# Redesigning a minibinder against a type I restriction-modification specificity protein

The starting design was a helical minibinder of 91 residues, and its target was a type I restriction modification DNA specificity domain-containing protein from Mycoplasmatota. All structures and binding outcomes described here were computed, not measured.

Target sequence: MNSKNIEDNFIIDGGGFVSKQEIKNNPGQYPVYSSQTSNNGKMGSINYYKYDGEFITWTTRGALAGSIFYRNEKFSVSNAGLLQAKDNQLSDVKFYYYVLKNSNLRTIMTIGSIPQFTVQMIKNINCIIPDNKEEQEQISNF

Starting binder sequence: MSRYERLRARAERLEARGYLLQFFFALLDVLLARPDDEEARRELRALRPFIRAVFEFVEERGRENSPNFRQALRYLEEVVRRNPDLREVVE

Co-folded model of the target and the binder:
């Protein structure tokens, strides 16, 4: 059965950092997403953004590491991972979100004191996904 | 070539060409003809994340009542009725 590596279809970014003090000093309307799962992953709102558009974010640390979120907005992250499609015409980000959501990612988390889902781990994930435009159009036309 | 052998060959060609949704339905045809094909059952279960994604994507778009999707669901439900252990693939 054909499966595809996530790295072939997505630009993978290993998070960034925005402190609570930075948010306090620069309040605004743009969400900052972290590795929490409460409040849809939002730790606060700041007056600038680093990303704009369709992304998948995932939680990289904590008891619920490997939680997957779909984003289509202006935002920043603090210690959360990101996937951005290399070519939006060939990769439907929302469909990939549903594939990842259903892939039981927590079974591959590190065993130890604090669960992690690192950039290196997500690079090694293979998903069963369509790799041609005709199949993607068939799915879209249901 | 027997009916089962033709169905199995078709499924293999669809997989090789990357037509995953068609491959899924071809595996259902195989399992109706030979329910104890354990490799076909393993392949069908391995497609679960993909098929769940298709279902959720269809629902996200408000298309769960479209004629093509309902026809696909009716066929799938018939196969599951005859093979109850396959219900996990669709749920």
């Amino acid at each position: 059965m054909n499966s595809k590596n996530i790295e072939d279809n997505f630009i993978i970014d290993g998070g960034g950092f925005v402190s609570k003090q930075e948010i306090k000093n620069n309040p605004g309307q743009y969400p900052v997403y972290s590795s929490q799962t409460s409040n849809n992953g939002k730790m606060g709102s700041i007056n600038y953004y680093k990303y704009d558009g369709e992304f998948i974010t995932w939680t990289t640390r904590g008891a619920l590491a490997g939680s997957i979120f779909y984003r289509n907005e202006k935002f920043s992250v603090s210690n959360a991972g990101l996937l951005q499609a290399k070519d939006n015409q060939l990769s439907d980000v929302k469909f990939y979100y549903y594939v990842l959501k259903n892939s039981n990612l927590r079974t591959i988390m590190t065993i130890g004191s604090i669960p992690q889902f690192t950039v290196q781990m997500i690079k090694n994930i293979n998903c069963i996904i369509p790799d041609n435009k005709e199949e993607q159009e068939q799915i879209s036309n249901f | 070539m027997s009916r089962y052998e033709r169905l199995r060959a078709r499924a293999e060609r669809l997989e090789a060409r990357g037509y995953l949704l068609q491959f899924f339905f071809a595996l259902l045809d195989v399992l109706l003809a030979r329910p104890d094909d354990e490799e076909a059952r393993r392949e069908l279960r391995a497609l679960r994340p993909f098929i769940r994604a298709v279902f959720e994507f269809v629902e996200e778009r408000g298309r769960e009542n479209s004629p093509n999707f309902r026809q696909a669901l009716r066929y799938l439900e018939e196969v599951v009725r005859r093979n109850p252990d396959l219900r996990e693939v669709v749920e």

The binder's third helix lay across two target helices, one carrying K94, F95, Y98 and N102, the other E135, Q138 and I139. The beginning of its second helix met target I128, I129 and E135, and several binder side chains gathered around each of the target's terminal residues, M1 and F142. Each mutant was made from the best design so far, called the incumbent, and compared with it.

1. F57L was evaluated, and the resulting design was a tighter predicted binder than the incumbent. In the third helix, phenylalanine had touched target D92, F95, Y98 and I139. Leucine kept only F95 and Y98, and binder R61 lost its hydrogen bond to the backbone of target S140. Fewer contacts did not explain an improvement, although a smaller hydrophobic side chain may have let the helix settle more comfortably. L57 was carried forward.

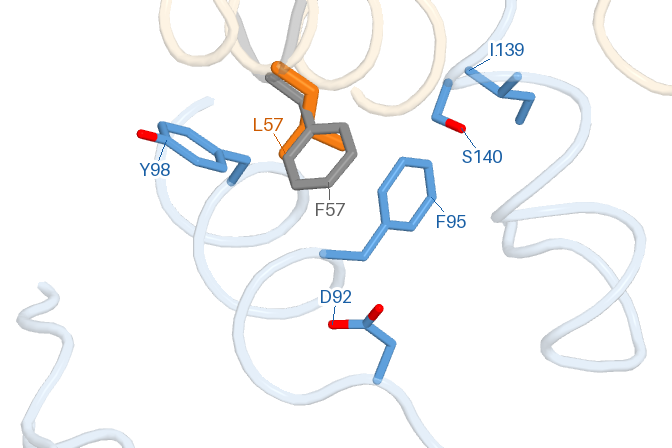
F57L beside target F95, Y98 and I139, with the old side chain gray, the new one orange and target residues blue, as in all close-ups. Throughout, dashed lines are the polar contacts of just the one model drawn; a bond that most other predictions lack is treated as absent in the text.

2. R63T likely made a far poorer binder than the incumbent. The arginine, in the loop after the third helix, only grazed target N141 in the incumbent, yet the threonine mutant could not be placed on the target with confidence. So slight a contact did not account for the loss, and R63 was retained.

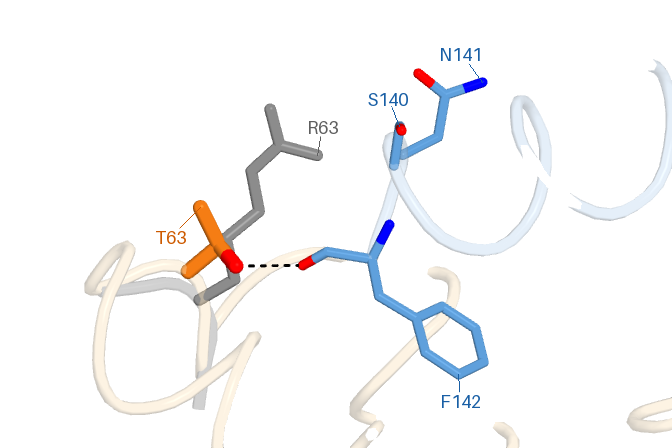
R63T near target S140, N141 and F142.

3. The E60S mutant was expected to bind less avidly than the incumbent. The glutamate, late in the third helix, lay against target K94 and Y98, forming a salt bridge with the first and a hydrogen bond with the second. The mutant gave no reliable pose. Serine, short and uncharged, presumably could not replace those interactions, and E60 stayed.

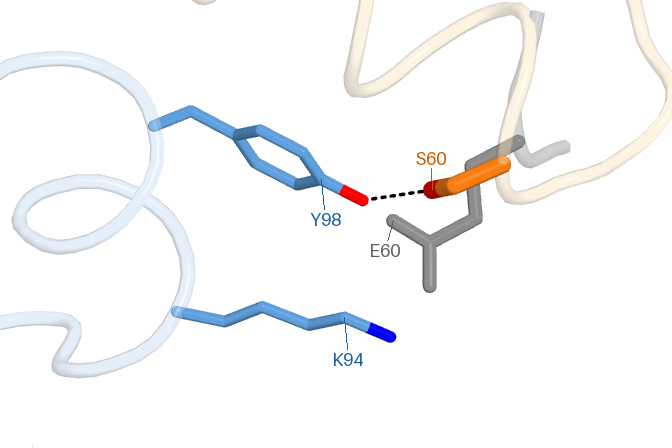
E60S with target K94 and Y98.

4. With F50Y + E56D, both in the third helix, predicted binding was much tighter than the incumbent's. F50 had rested on target F95, P130 and I139. Tyrosine kept these, added I128 and I129, and hydrogen-bonded to E135, as suited a ring with a polar tip in a hydrophobic site bordered by an acid. The shorter D56 lost the salt bridge to target K101 but still met Y98 and hydrogen-bonded to N102. Elsewhere, binder F25 and F55 reached target F142, while binder L20 lost its packing. The contacts pointed to tyrosine, but neither substitution was tested alone. Both were adopted.

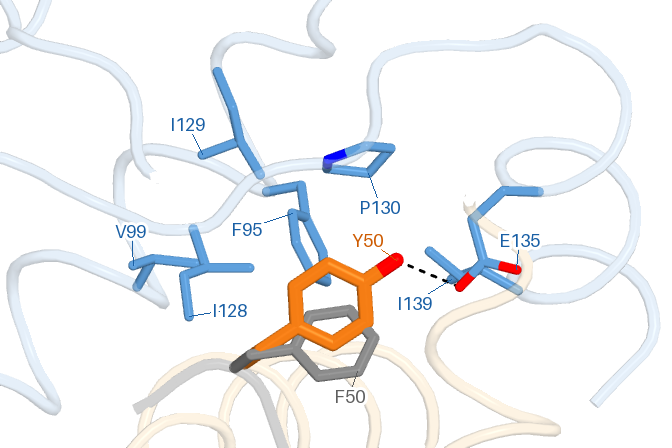
F50Y among target F95, I128, I129, P130, E135 and I139.

5. Y50I likely produced a much weaker binder than the incumbent. No dependable pose emerged. Isoleucine is hydrophobic but shorter and without a hydroxyl, so it probably could neither span the site from target F95 to I128 nor replace the hydrogen bond to E135. Y50 was kept.

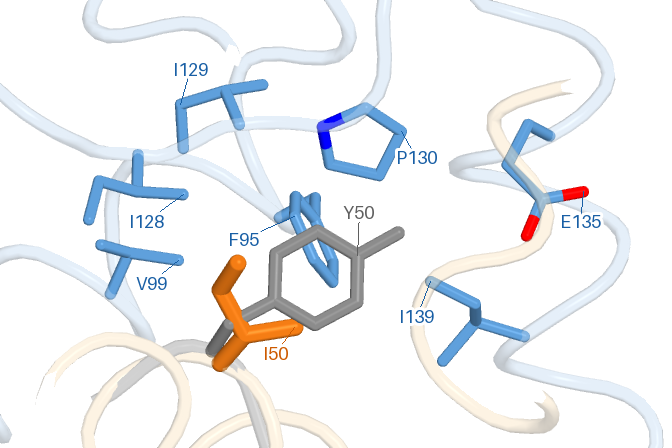
Y50I with target F95, I128, P130, E135 and I139.

6. The E60Y mutant was predicted to bind far less avidly than the incumbent. Tyrosine still lay against target K94 and Y98, but the salt bridge and hydrogen bond were gone. Together with the serine result, this suggested that the position needed its carboxylate and that bulk was no replacement. The mutant was discarded.

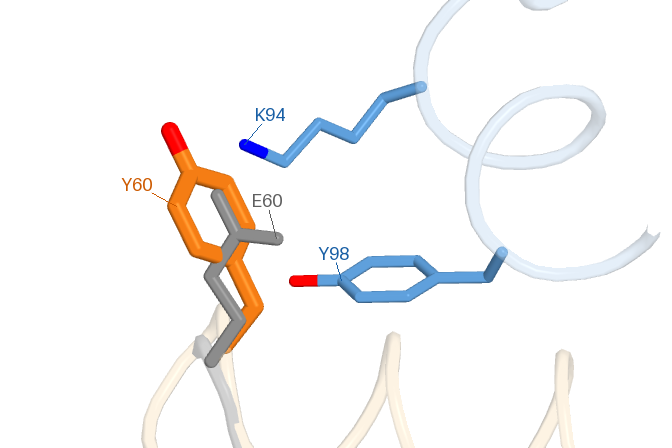
E60Y against target K94 and Y98.

7. E43M + L57F gave a much looser predicted binder than the incumbent. Methionine, early in the third helix, touched target M1 as glutamate had. L57 by now contacted only target Y98, whereas phenylalanine also reached D92, K94, F95 and I139. Meanwhile binder Q22 lost its hydrogen bond to target Q138, and binder F25 left target F142. The ring may have shifted the binder, but this pair could not separate the two effects. Neither substitution was kept.

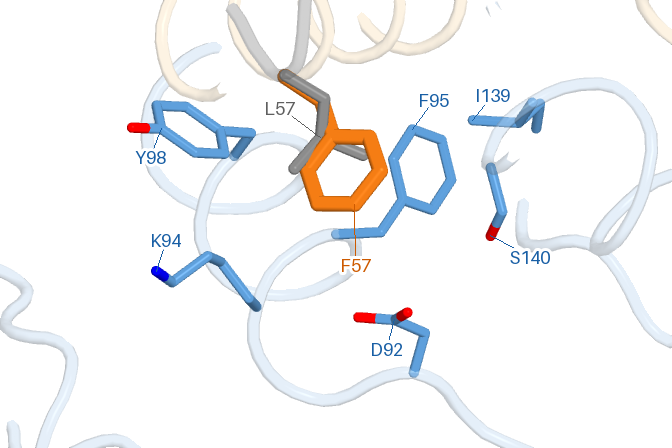
L57F among target D92, K94, F95, Y98 and I139.

8. E43I + A53Y was likely a far poorer binder than the incumbent. Its position on the target was uncertain. E43 had touched target M1, while A53, in the middle of the third helix, sat against target F95, Y98 and V99. A tyrosine plausibly overfilled that space, although the isoleucine may also have contributed. Both were dropped.

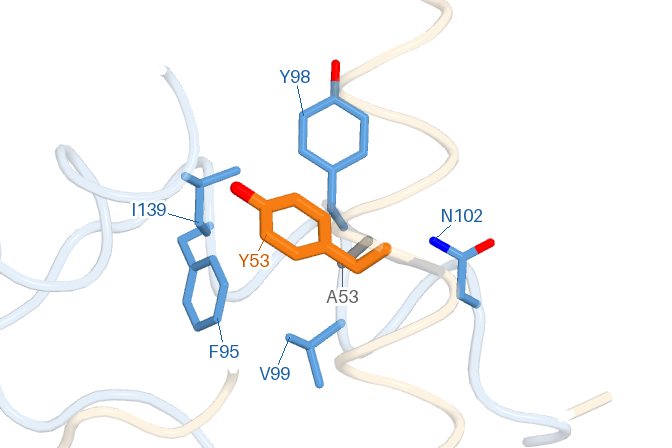
A53Y facing target F95, Y98 and V99.

9. The L21F + D56E mutant was expected to bind much less avidly than the incumbent. Near the start of the second helix, F21 preserved leucine's backbone hydrogen bond to target E135 and its contact with F142. E56 regained the salt bridge to target K101. However, the backbone hydrogen bonds from binder G18 to target N132 and from binder L20 to target E135 disappeared. A larger ring may have disturbed this stretch; in any case, the restored salt bridge did not rescue the pair. The incumbent stood.

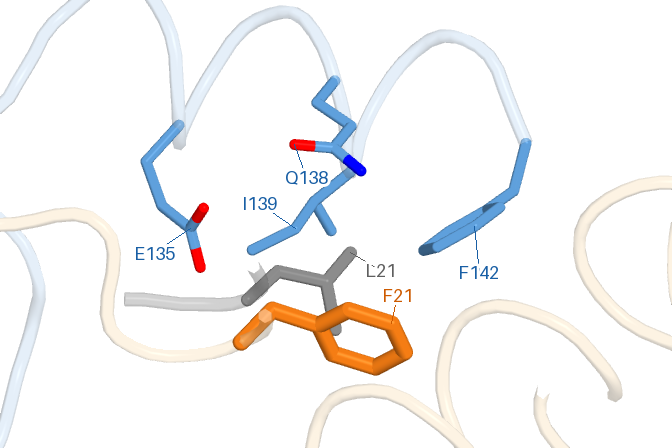
L21F near target E135, Q138, I139 and F142.

10. When Q22R + F55L was evaluated, predicted binding fell far below the incumbent's. Q22, in the second helix, had hydrogen-bonded to target Q138, and F55, in the third, had leaned on target F142. The mutant yielded no trustworthy arrangement. A longer, charged side chain at the first site or a smaller one at the second could have been responsible, and both were rejected.

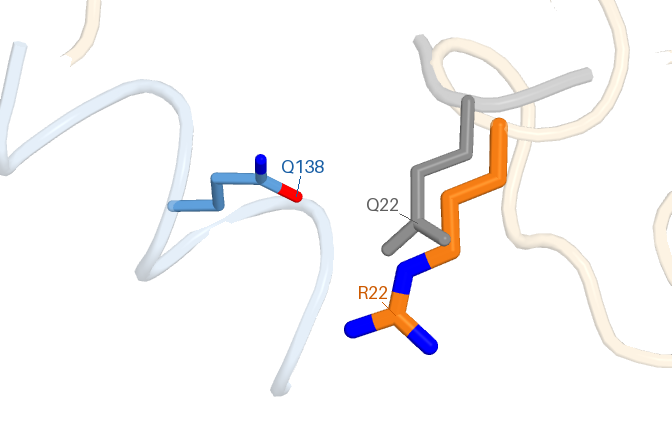
Q22R beside target Q138.

11. E43I + D56V likely made a much poorer binder than the incumbent. The model could not settle on a convincing complex. Valine cannot make aspartate's side-chain hydrogen bond to target N102, and both new residues are beta-branched, which helices tolerate less well. Their separate effects remained unknown, and E43 and D56 stayed.

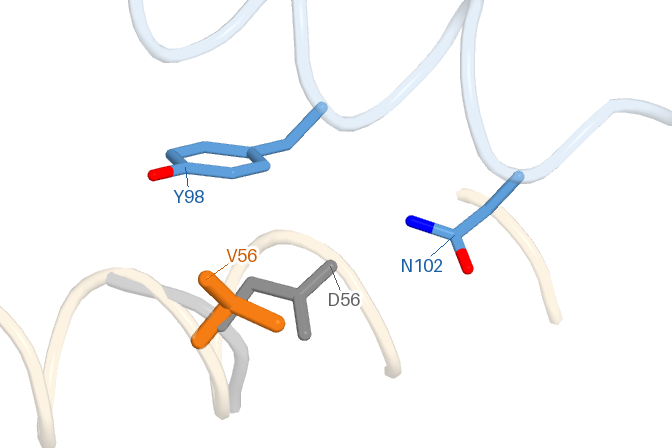
D56V with target Y98 and N102.

12. The L20D + D56G mutant was predicted to bind far less avidly than the incumbent. At the start of the second helix, D20 kept the backbone hydrogen bond to target E135 and added a hydrogen bond to the backbone of target N2. G56 lost the bond to target N102 and scarcely reached Y98. Glycine may have loosened the third helix, or the new charge may have sat poorly near target I128 and E135. Neither was retained.

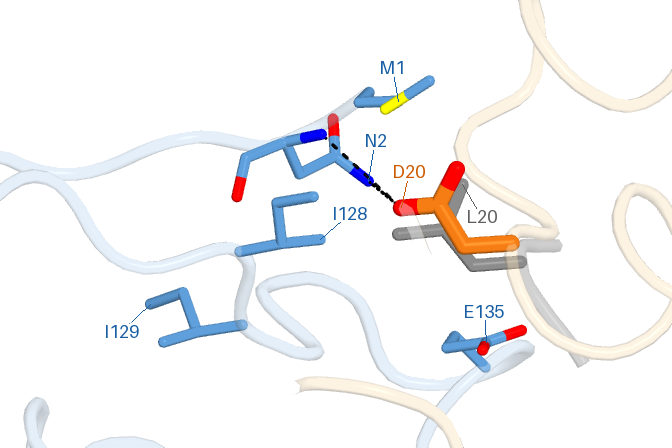
L20D near target M1, N2, I128 and E135.

13. L57F was evaluated alone, and it gave a much looser predicted binder than the incumbent. Phenylalanine touched target D92, F95 and I139 but left Y98, while binder G18 and Q22 lost their hydrogen bonds to target N132 and Q138. The ring was therefore sufficient for a large predicted loss without E43M. In agreement with the first mutant, leucine appeared to fit better, and it was kept.

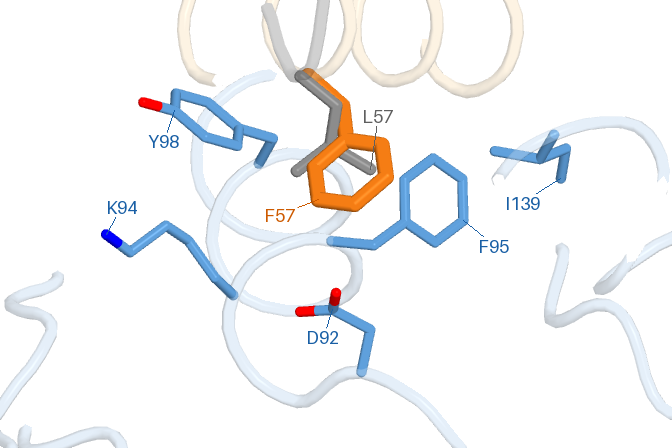
L57F with target D92, F95, Y98 and I139.

14. Y50H was likely a far weaker binder than the incumbent. Histidine held on to target F95 and P130 but lost I128, I129, I139 and the hydrogen bond to E135. Its smaller, more polar ring apparently could not fill the site. Among the four residues seen here, only tyrosine was modelled bonding to E135, and it remained.

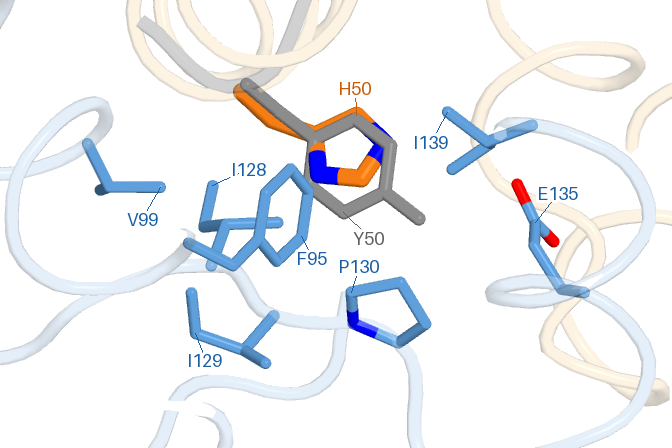
Y50H among target F95, I128, I129, P130, E135 and I139.

15. The A53D + A72L mutant was expected to bind much less avidly than the incumbent. No credible pose was found. Aspartate would have placed a charge against target F95, Y98 and V99, while leucine in the fourth helix could have crowded target F142, which A72 already touched. Either could explain the loss, and both alanines stayed.

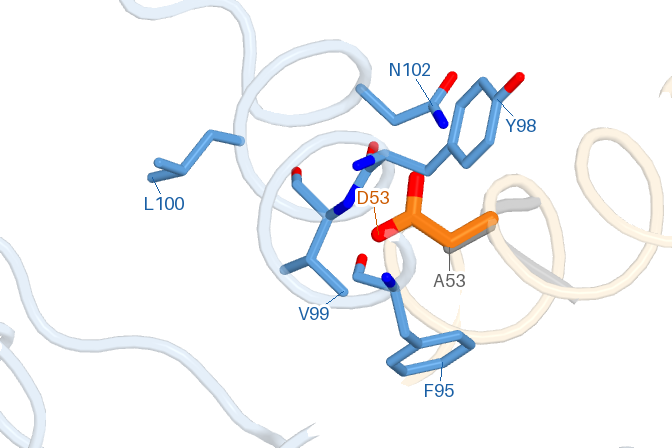
A53D near target F95, Y98 and V99, with the mutant laid onto the earlier design's pose.

16. With L47V, predicted binding was far looser than the incumbent's. Valine, in the third helix, still touched target M1, but binder E43 no longer did, and binder F25 lost target F142. These modest changes explained the size of the loss poorly, although a shorter, beta-branched residue may have altered the helix's packing. L47 was retained.

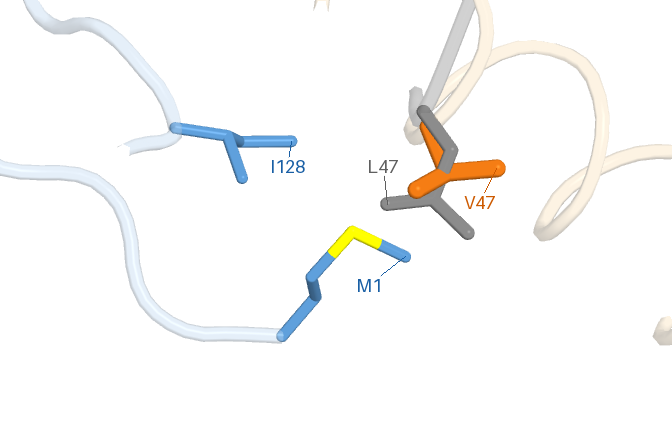
L47V beside target M1 and I128.

17. L20Y + F69Y likely made a better binder than the incumbent. Y20 kept the backbone hydrogen bond to target E135, packed against M1 and I128, and hydrogen-bonded to the backbone of N2. Aspartate had also made that last bond, but without the packing. In the fourth helix, Y69 contacted target F142 as phenylalanine had. Binder L47 gained target I128, and binder L21 replaced Q22 against target Q138. The new contacts suggested a role for Y20, but it was not isolated. Both substitutions were carried forward.

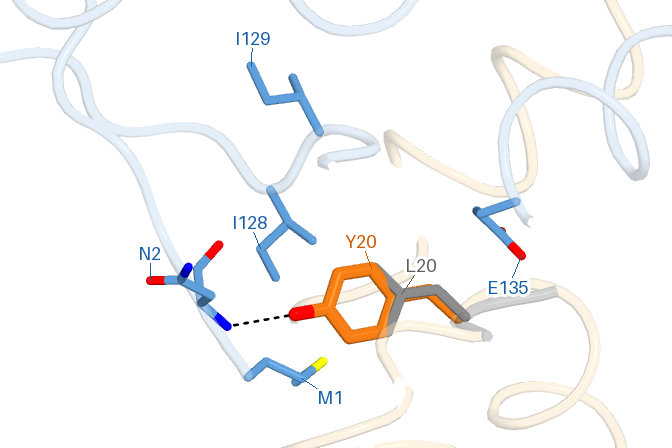
L20Y with target M1, N2, I128 and E135.

18. The E43L mutant was predicted to bind about as well as the incumbent. Leucine touched target M1 just as glutamate had, so the charge seemed dispensable and extra hydrophobicity brought no evident gain. E43 was left in place.

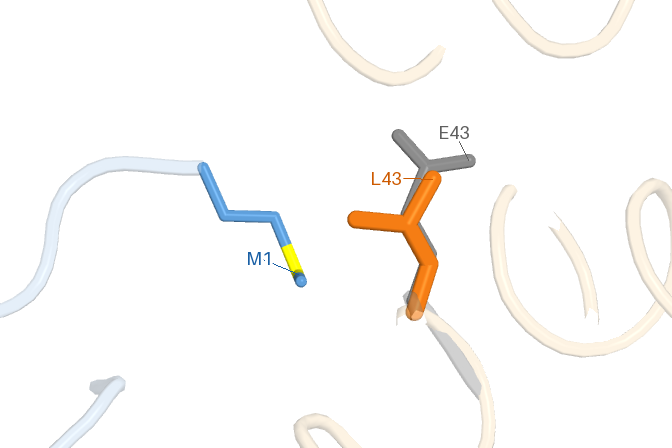
E43L next to target M1.

The best design came from mutant 17 and carried L20Y + F50Y + E56D + F57L + F69Y. It had a confidently modelled interface and was predicted to bind far better than the starting design.

Final binder sequence: MSRYERLRARAERLEARGYYLQFFFALLDVLLARPDDEEARRELRALRPYIRAVFDLVEERGRENSPNYRQALRYLEEVVRRNPDLREVVE

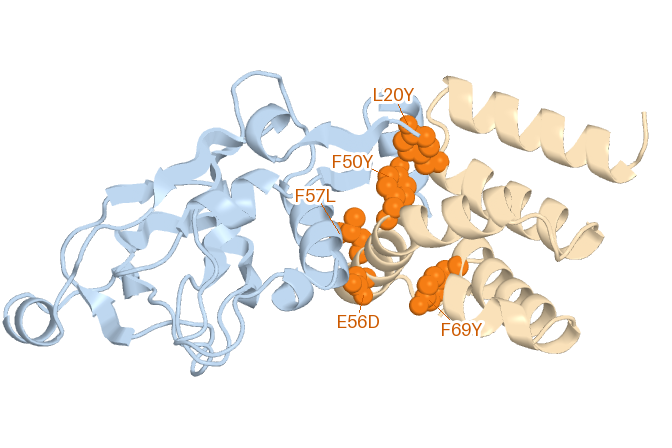
The final complex, with the target pale blue, the binder pale orange and side chains that differ from the start as orange spheres.

For this target, the predictions favored a third helix closely fitted to the surface around target F95 and Y98. They preferred tyrosine at binder position 50, filling the hydrophobic site and bonding to target E135; leucine at 57; and glutamate at 60, paired with target K94 and Y98. Alanine at 53 and a hydrogen-bonding aspartate at 56 also belonged to the best design, though these positions were varied only in pairs. At the flanks, the best design set Y20 and L47 against target M1 and I128, and surrounded target F142 with nonpolar and aromatic side chains, including L21, F55 and Y69.

The predictions disfavored isoleucine or histidine at 50, phenylalanine at 57, loss of the acid at 60, valine at 47 and threonine at 63. Less certainly, they argued against bulk or charge at 53 and valine or glycine at 56. Neither additional contacts nor an additional salt bridge guaranteed better predicted binding.